# Minibinder design review: a bacterial glycosyltransferase family 2 protein

The target is a bacterial glycosyltransferase family 2 protein.

Target sequence: MQHLVSIIMPCYNSENYIEEAIKSVIGQTYENWELIIIDDCSNDNSISIVKKYCMQDKRILFYQNEKNIGTAKTRNKGVEFAKGQYIAFLDSDDIWYKEKLNKQVFF

Starting binder: MARYRLSLSDDGRMLAIMPSDDLDELLARLRIIVAAIEDADDDSLTAEVYEDGRPAPESVVAAANAAIREVMARR

Predicted starting complex, target first:
């Protein structure tokens, strides 16, 4: 009925942006999503922020690369972990309006 | 919402946090993630599992850690 959307969010040194990006996903009116945040070896507070949200919302999965591999490869790793029928991408420095998934996801 | 939440660590460093409503599904995802880790020592990976917001029963935790060892042994 309502299909799972896997949202891939690559993250690298995004401490100033990532909280708002995560909040824009949590605020989606379409509720059947998982957020897969792949950290590309950040050395700022990005990881601490993500951990806080993983503990607050069970739809959020987090993984850390062992070394910096770049945004494209990091995004591809997130796709490998995805279990949703549909894949969406949101950069850690961007935000979605609350109806984004409802308007783009079939239904 | 998810019944289970698993935290995967490498010698105390958190590598992944993954939720699931189904233990078999969680363990399958765990195997995929562990297989993708290239630089872990054979015995350095461990899992902590929560069920319904509480530490999961020892049998669940043992199953998760056995799945890790199984994947590592095949590499």
């Amino acid at each position: 009925m309502q299909h799972l959307v896997s949202i891939i969010m690559p993250c690298y040194n995004s401490e100033n942006y990532i909280e708002e990006a995560i909040k824009s996903v949590i605020g989606q009116t379409y509720e059947n999503w998982e957020l897969i945040i792949i950290d590309d070896c950040s050395n700022d507070n990005s990881i601490s922020i993500v951990k806080k949200y993983c503990m607050q919302d069970k739809r959020i999965l987090f993984y850390q690369n062992e070394k910096n591999i770049g945004t494209a490869k990091t995004r591809n790793k997130g796709v490998e972990f995805a279990k949703g029928q549909y894949i969406a991408f949101l950069d850690s420095d961007d935000i979605w309006y609350k109806e984004k998934l409802n308007k783009q996801v079939f239904f | 919402m998810a019944r289970y939440r698993l935290s995967l660590s490498d010698d105390g460093r958190m590598l992944a946090i993954m939720p699931s409503d189904d233990l078999d599904e969680l363990l399958a995802r765990l195997r995929i993630i562990v297989a993708a880790i290239e630089d872990a020592d054979d015995d350095s990976l461990t899992a902590e599992v929560y069920e319904d917001g509480r530490p999961a029963p020892e049998s669940v935790v043992a199953a998760a850690n056995a799945a890790i060892r199984e994947v590592m042994a095949r590499r």

All structures here are modeled, so every effect on binding is a prediction, not a measurement.

## Around target Tyr63 and Glu66

The first mutant, Ile37Tyr, changes a binder loop residue that only grazes target Tyr63. Versus the parent, here the starting design, it is probably the weaker binder and is dropped. The model cannot place it on the target with confidence, so the cause is unclear.

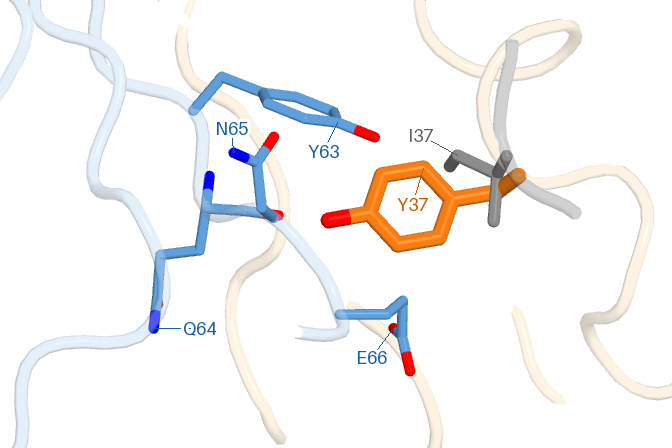
Ile37Tyr laid onto the parent's pose near target Tyr63, with the old side chain gray, the new one orange and target residues blue. These views use one predicted model apiece and draw its polar contacts as dashes; the text follows the consensus of the predictions, so the two can differ.

Leu15, on the binder's second strand, makes only a backbone hydrogen bond with target Gln64. It would seem that Leu15Arg leaves predicted affinity higher, and this mutant becomes the parent. Arginine keeps that bond, adds hydrogen bonds to target Tyr63 and the Gln64 backbone, and lies against Glu66 in a salt bridge. A long, positive hydrogen-bond donor likely suits this polar patch.

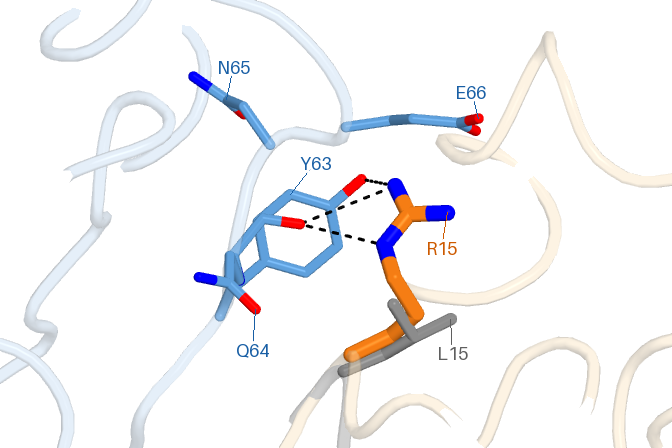
Leu15Arg beside target Tyr63, Gln64 and Glu66.

Arg15Gln puts a shorter, neutral side chain in place of the arginine that engages target Tyr63, Gln64 and Glu66. Predicted recognition of the target is poorer, so arginine stays. Only the backbone pairing with Gln64 survives, suggesting that polarity alone is not enough.

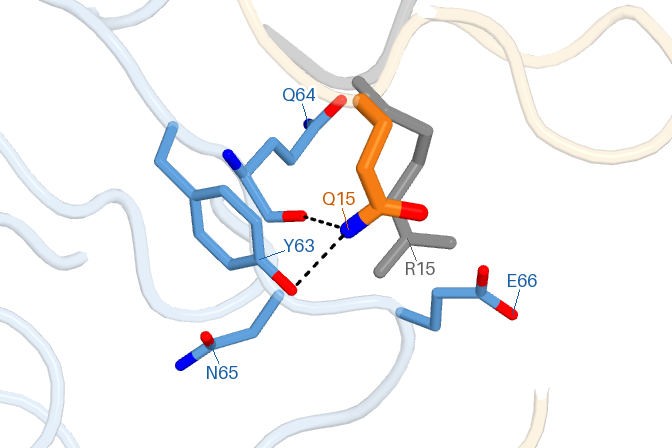
Arg15Gln beside target Tyr63, Gln64 and Glu66.

## Along target Lys51 to Phe62

Consider Ser7Glu/Ile17Met. Ser7, on the binder's first strand, has no steady partner, while Ile17, on the second, rests against target Cys54 and Phe62 and pairs with the Phe62 backbone. The double swap is predicted to help binding and becomes the parent. The contacts do not explain why: Met17 keeps the same partners, Glu7 finds no steady one, and binder Met18 loses target Leu61. Neither swap can be credited alone.

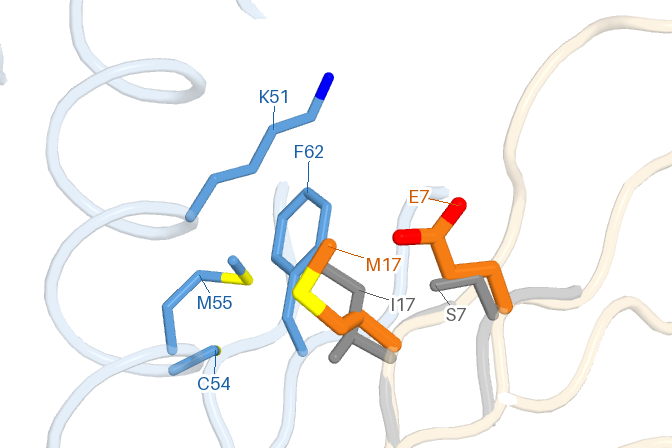
Ser7Glu/Ile17Met with target Lys51, Cys54, Met55 and Phe62.

Pro19Ala trims a second-strand residue that sits against target Lys58, Ile60 and Leu61. Modeling suggests that the binder retains its affinity, and the parent is unchanged. Alanine reaches only Lys58, but binder Met18 and Ile33 pick up Leu61, which may offset the loss.

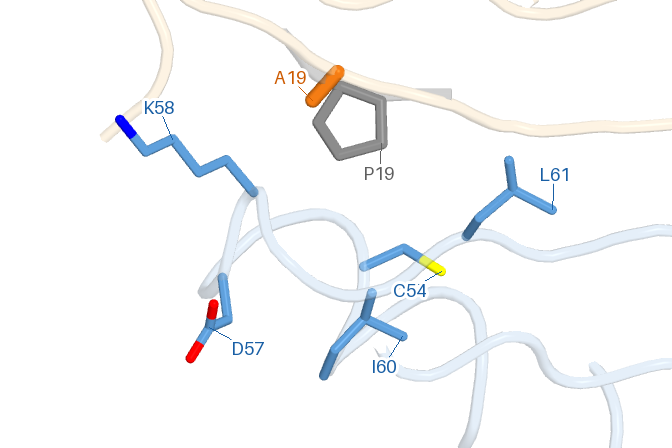
Pro19Ala with target Lys58, Ile60 and Leu61.

Ala2Pro/Arg5Phe/Pro19Ala combines that swap with changes to the binder's opening loop, where Ala2 touches target Lys58, and its first strand, where Arg5 touches target Met55. Computed binding comes out far stronger, making this the parent. Pro2 spans target Gln56, Asp57 and Lys58, Phe5 covers Lys51, Cys54 and Met55, and Ala19 just brushes Cys54 and Lys58. Binder Glu7 now forms a salt bridge with target Lys51, which binder Met17 also touches.

An aromatic ring plausibly suits this largely nonpolar helix surface better than a charged arginine. Since Pro19Ala alone is neutral, the gain probably involves the other swaps, though their shares cannot be separated.

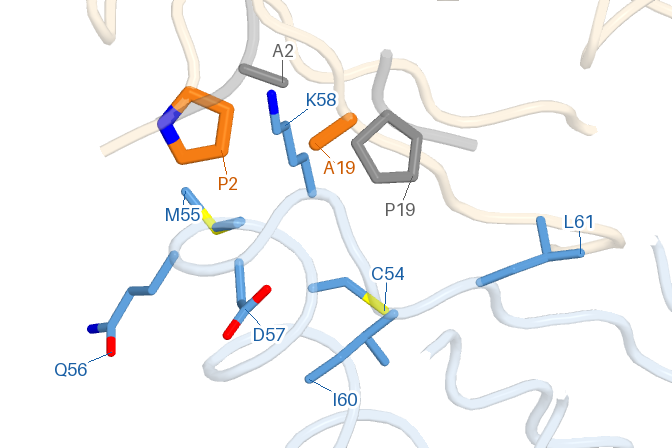
The Ala2Pro and Pro19Ala swaps near target Cys54, Gln56, Asp57 and Lys58.

## The central strand and the patch at target Phe81

Arg15Ile/Met17Ile replaces both the arginine at target Tyr63, Gln64 and Glu66 and the methionine against target Lys51, Cys54 and Phe62. Versus the parent, this mutant is probably a much weaker binder and is discarded. Ile15 keeps only the backbone pairing, while Ile17 keeps methionine's partners. Binder Pro2 also loses target Asp57, and Phe5 loses Lys51. The missing arginine bonds likely matter, but Met17Ile may share the blame.

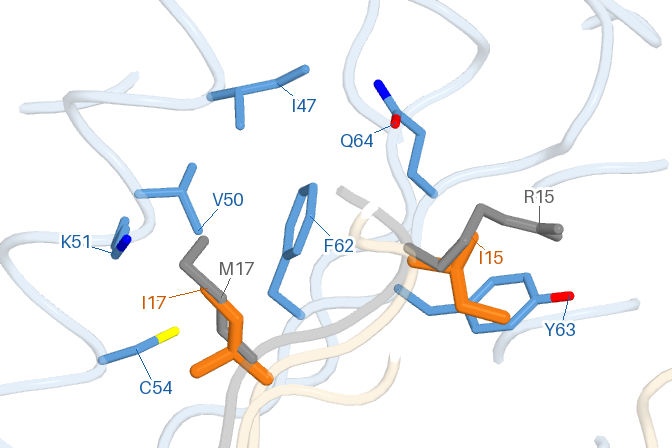
Arg15Ile/Met17Ile with target Lys51, Cys54, Phe62, Tyr63 and Gln64.

Glu7Gln/Ala36Trp alters the salt bridge to target Lys51 and a residue on the binder's first helix that touches target Phe81 and hydrogen-bonds through its backbone to Lys77. It would seem that the pair leaves predicted affinity far lower, so neither is kept. Gln7 holds Lys51 by a hydrogen bond only, and Trp36 lies against Glu80 and Phe81 without the Lys77 bond. Lost charge pairing, excess bulk or both could be responsible.

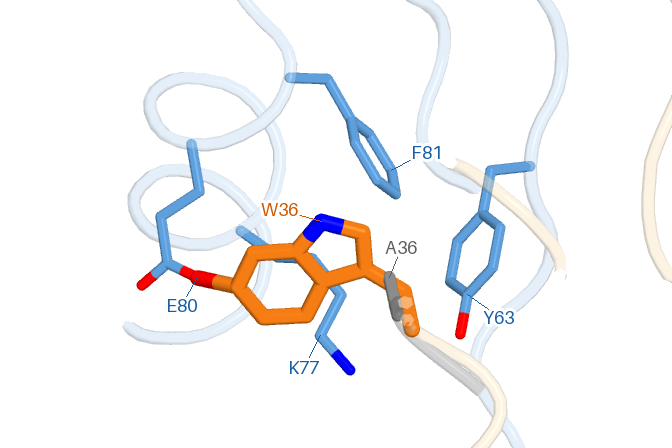
The Ala36Trp swap near target Lys77, Glu80 and Phe81.

Ala36Asn makes a smaller change at the same site beside target Lys77 and Phe81. Modeled recognition of the target is intact, and the parent stands. Asparagine preserves both interactions and adds none, so a modest polar side chain appears to be tolerated.

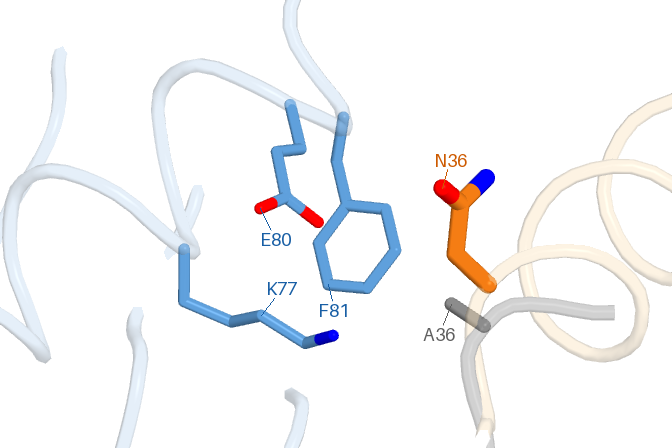
Ala36Asn near target Lys77, Glu80 and Phe81.

Take Arg15Leu, which restores the starting residue in place of the arginine bonded to target Tyr63 and Gln64. It is predicted to hurt binding and is dropped. Leucine again offers only the backbone pairing and leaves Glu66 untouched. Binder Ala16 gains contact with Tyr63, apparently too little to compensate.

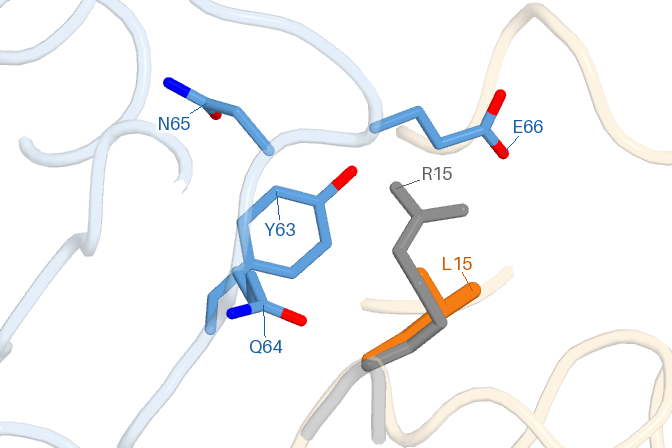
Arg15Leu beside target Tyr63, Gln64 and Glu66.

## Near target Lys58 and Lys83

Ala19Leu enlarges a binder residue that lightly touches target Cys54 and Lys58. Modeling suggests that the binder loses a great deal of affinity, so alanine stays. Leucine contacts target Met55, Gln56, Asp57 and Lys58, while binder Pro2 loses Gln56 and Asp57. The two side chains seem to compete for one surface, so leucine's added contacts may come at the expense of a better fit.

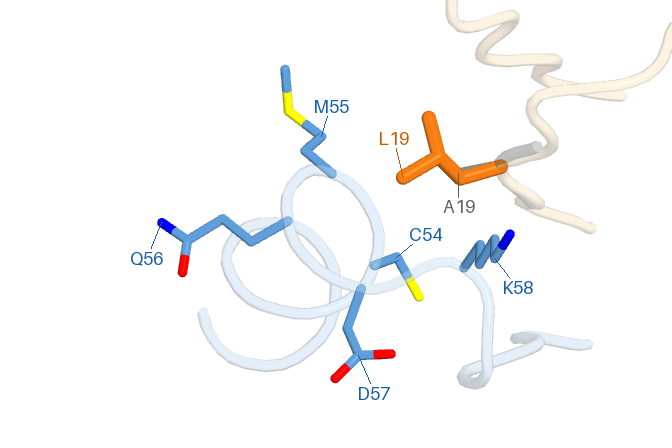
Ala19Leu with target Met55, Gln56, Asp57 and Lys58.

Arg29Glu reverses the charge of a binder helix residue that forms a salt bridge with target Glu34 but sits near the like-charged Lys83. Computed binding comes out about equal to the parent's, and arginine is retained. Glu29 pairs with Lys83 instead, so trading one salt bridge for another probably evens out.

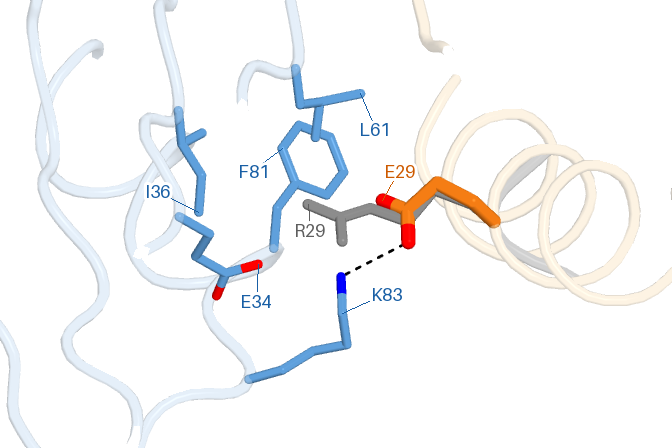
Arg29Glu with target Glu34 and Lys83.

## Across the target's strand edge and its flanks

Asp10His/Arg15His changes a first-strand binder residue with no steady partner, along with the arginine at target Tyr63, Gln64 and Glu66. Versus the parent, this mutant is probably the weaker binder and is set aside. His10 hydrogen-bonds to Glu66. His15 keeps the Gln64 bonds and touches Tyr63 and Glu66, but lacks the hydrogen bond to Tyr63. Binder Ile37 and Asp39 also lose Tyr63 and Glu66, respectively. The result fits a preference for arginine, though neither swap is isolated.

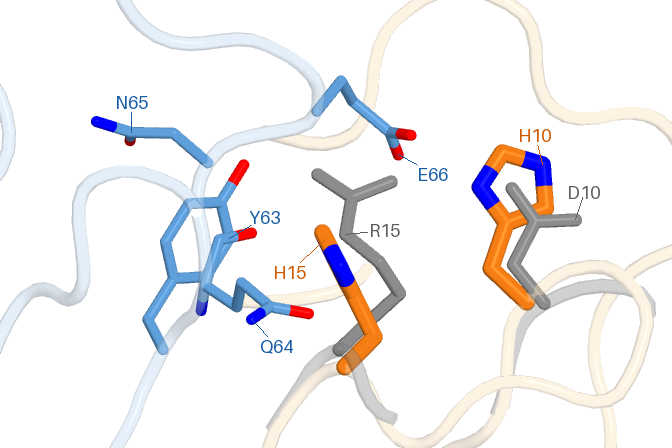
Asp10His/Arg15His beside target Tyr63, Gln64 and Glu66.

Met14, on the binder's second strand, makes only glancing contact with target Phe62 and Gln64. It would seem that Met14Arg leaves predicted affinity where it is, and the swap is not adopted. Arginine lies against target Ile47 and Phe62 but brings its positive charge near Lys51, so repulsion may cancel the better packing.

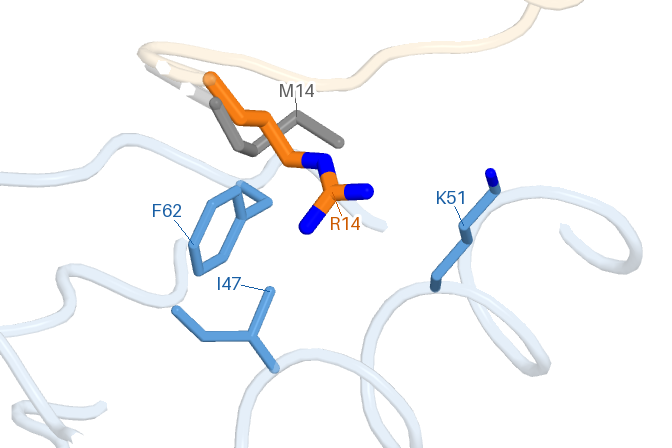
Met14Arg with target Ile47, Lys51 and Phe62.

Met14Leu puts a branched, nonpolar side chain at that same loose contact with target Phe62 and Gln64. Predicted recognition of the target is better, and this mutant becomes the parent. Leucine settles against Phe62, likely supplying hydrophobic contact without arginine's charge penalty.

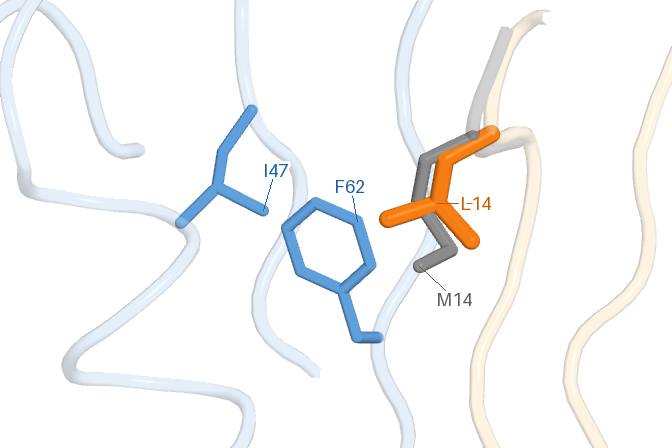
Met14Leu with target Ile47 and Phe62.

Consider Ala36Gly, which removes the methyl group touching target Phe81 from the binder residue bonded to Lys77. It is not expected to change binding, and alanine stays. Glycine loses Phe81 but keeps the backbone hydrogen bond, suggesting that the methyl contributes little.

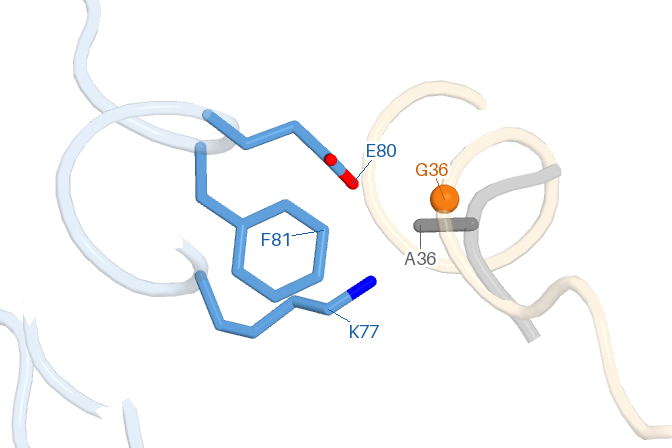
Ala36Gly near target Lys77, Glu80 and Phe81.

## What this target wants from a binder

The best design carries Ala2Pro/Arg5Phe/Ser7Glu/Met14Leu/Leu15Arg/Ile17Met/Pro19Ala. It is predicted to bind far better than the start, with a confidently modeled interface.

Final binder: MPRYFLELSDDGRLRAMMASDDLDELLARLRIIVAAIEDADDDSLTAEVYEDGRPAPESVVAAANAAIREVMARR

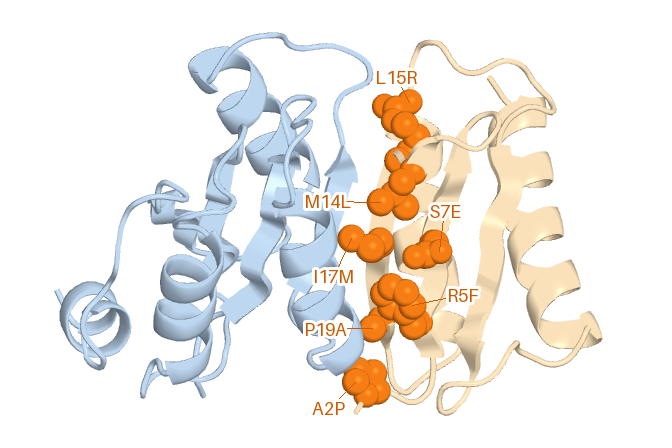
The final complex, with the target pale blue, the binder pale orange and the side chains that differ from the start as orange spheres.

The predictions favor a binder strand paired with the target's exposed strand edge, through backbone hydrogen bonds from binder positions 15 and 17 to target Gln64 and Phe62. Arginine is the best supported choice at 15, where it reaches target Tyr63, the Gln64 backbone and Glu66. At 14 they favor uncharged, hydrophobic leucine against target Phe62.

On the target helix around Lys51, Cys54 and Met55, they favor nonpolar cover from binder Phe5 and Met17, with acidic Glu7 facing Lys51. Binder Pro2 fits target Gln56 to Lys58 when position 19 stays small. These choices arrive in groups, so their individual worth is less certain.

The binder's helix rests on target Leu61, Tyr63 and Phe81 through Ile33 and looks more permissive elsewhere: position 29 accepts either charge, and 36 accepts alanine, asparagine or glycine. The predictions argue against replacing Arg15, against leucine at 19 beside Pro2, against tyrosine at 37, and against combining tryptophan at 36 with loss of the charge at 7.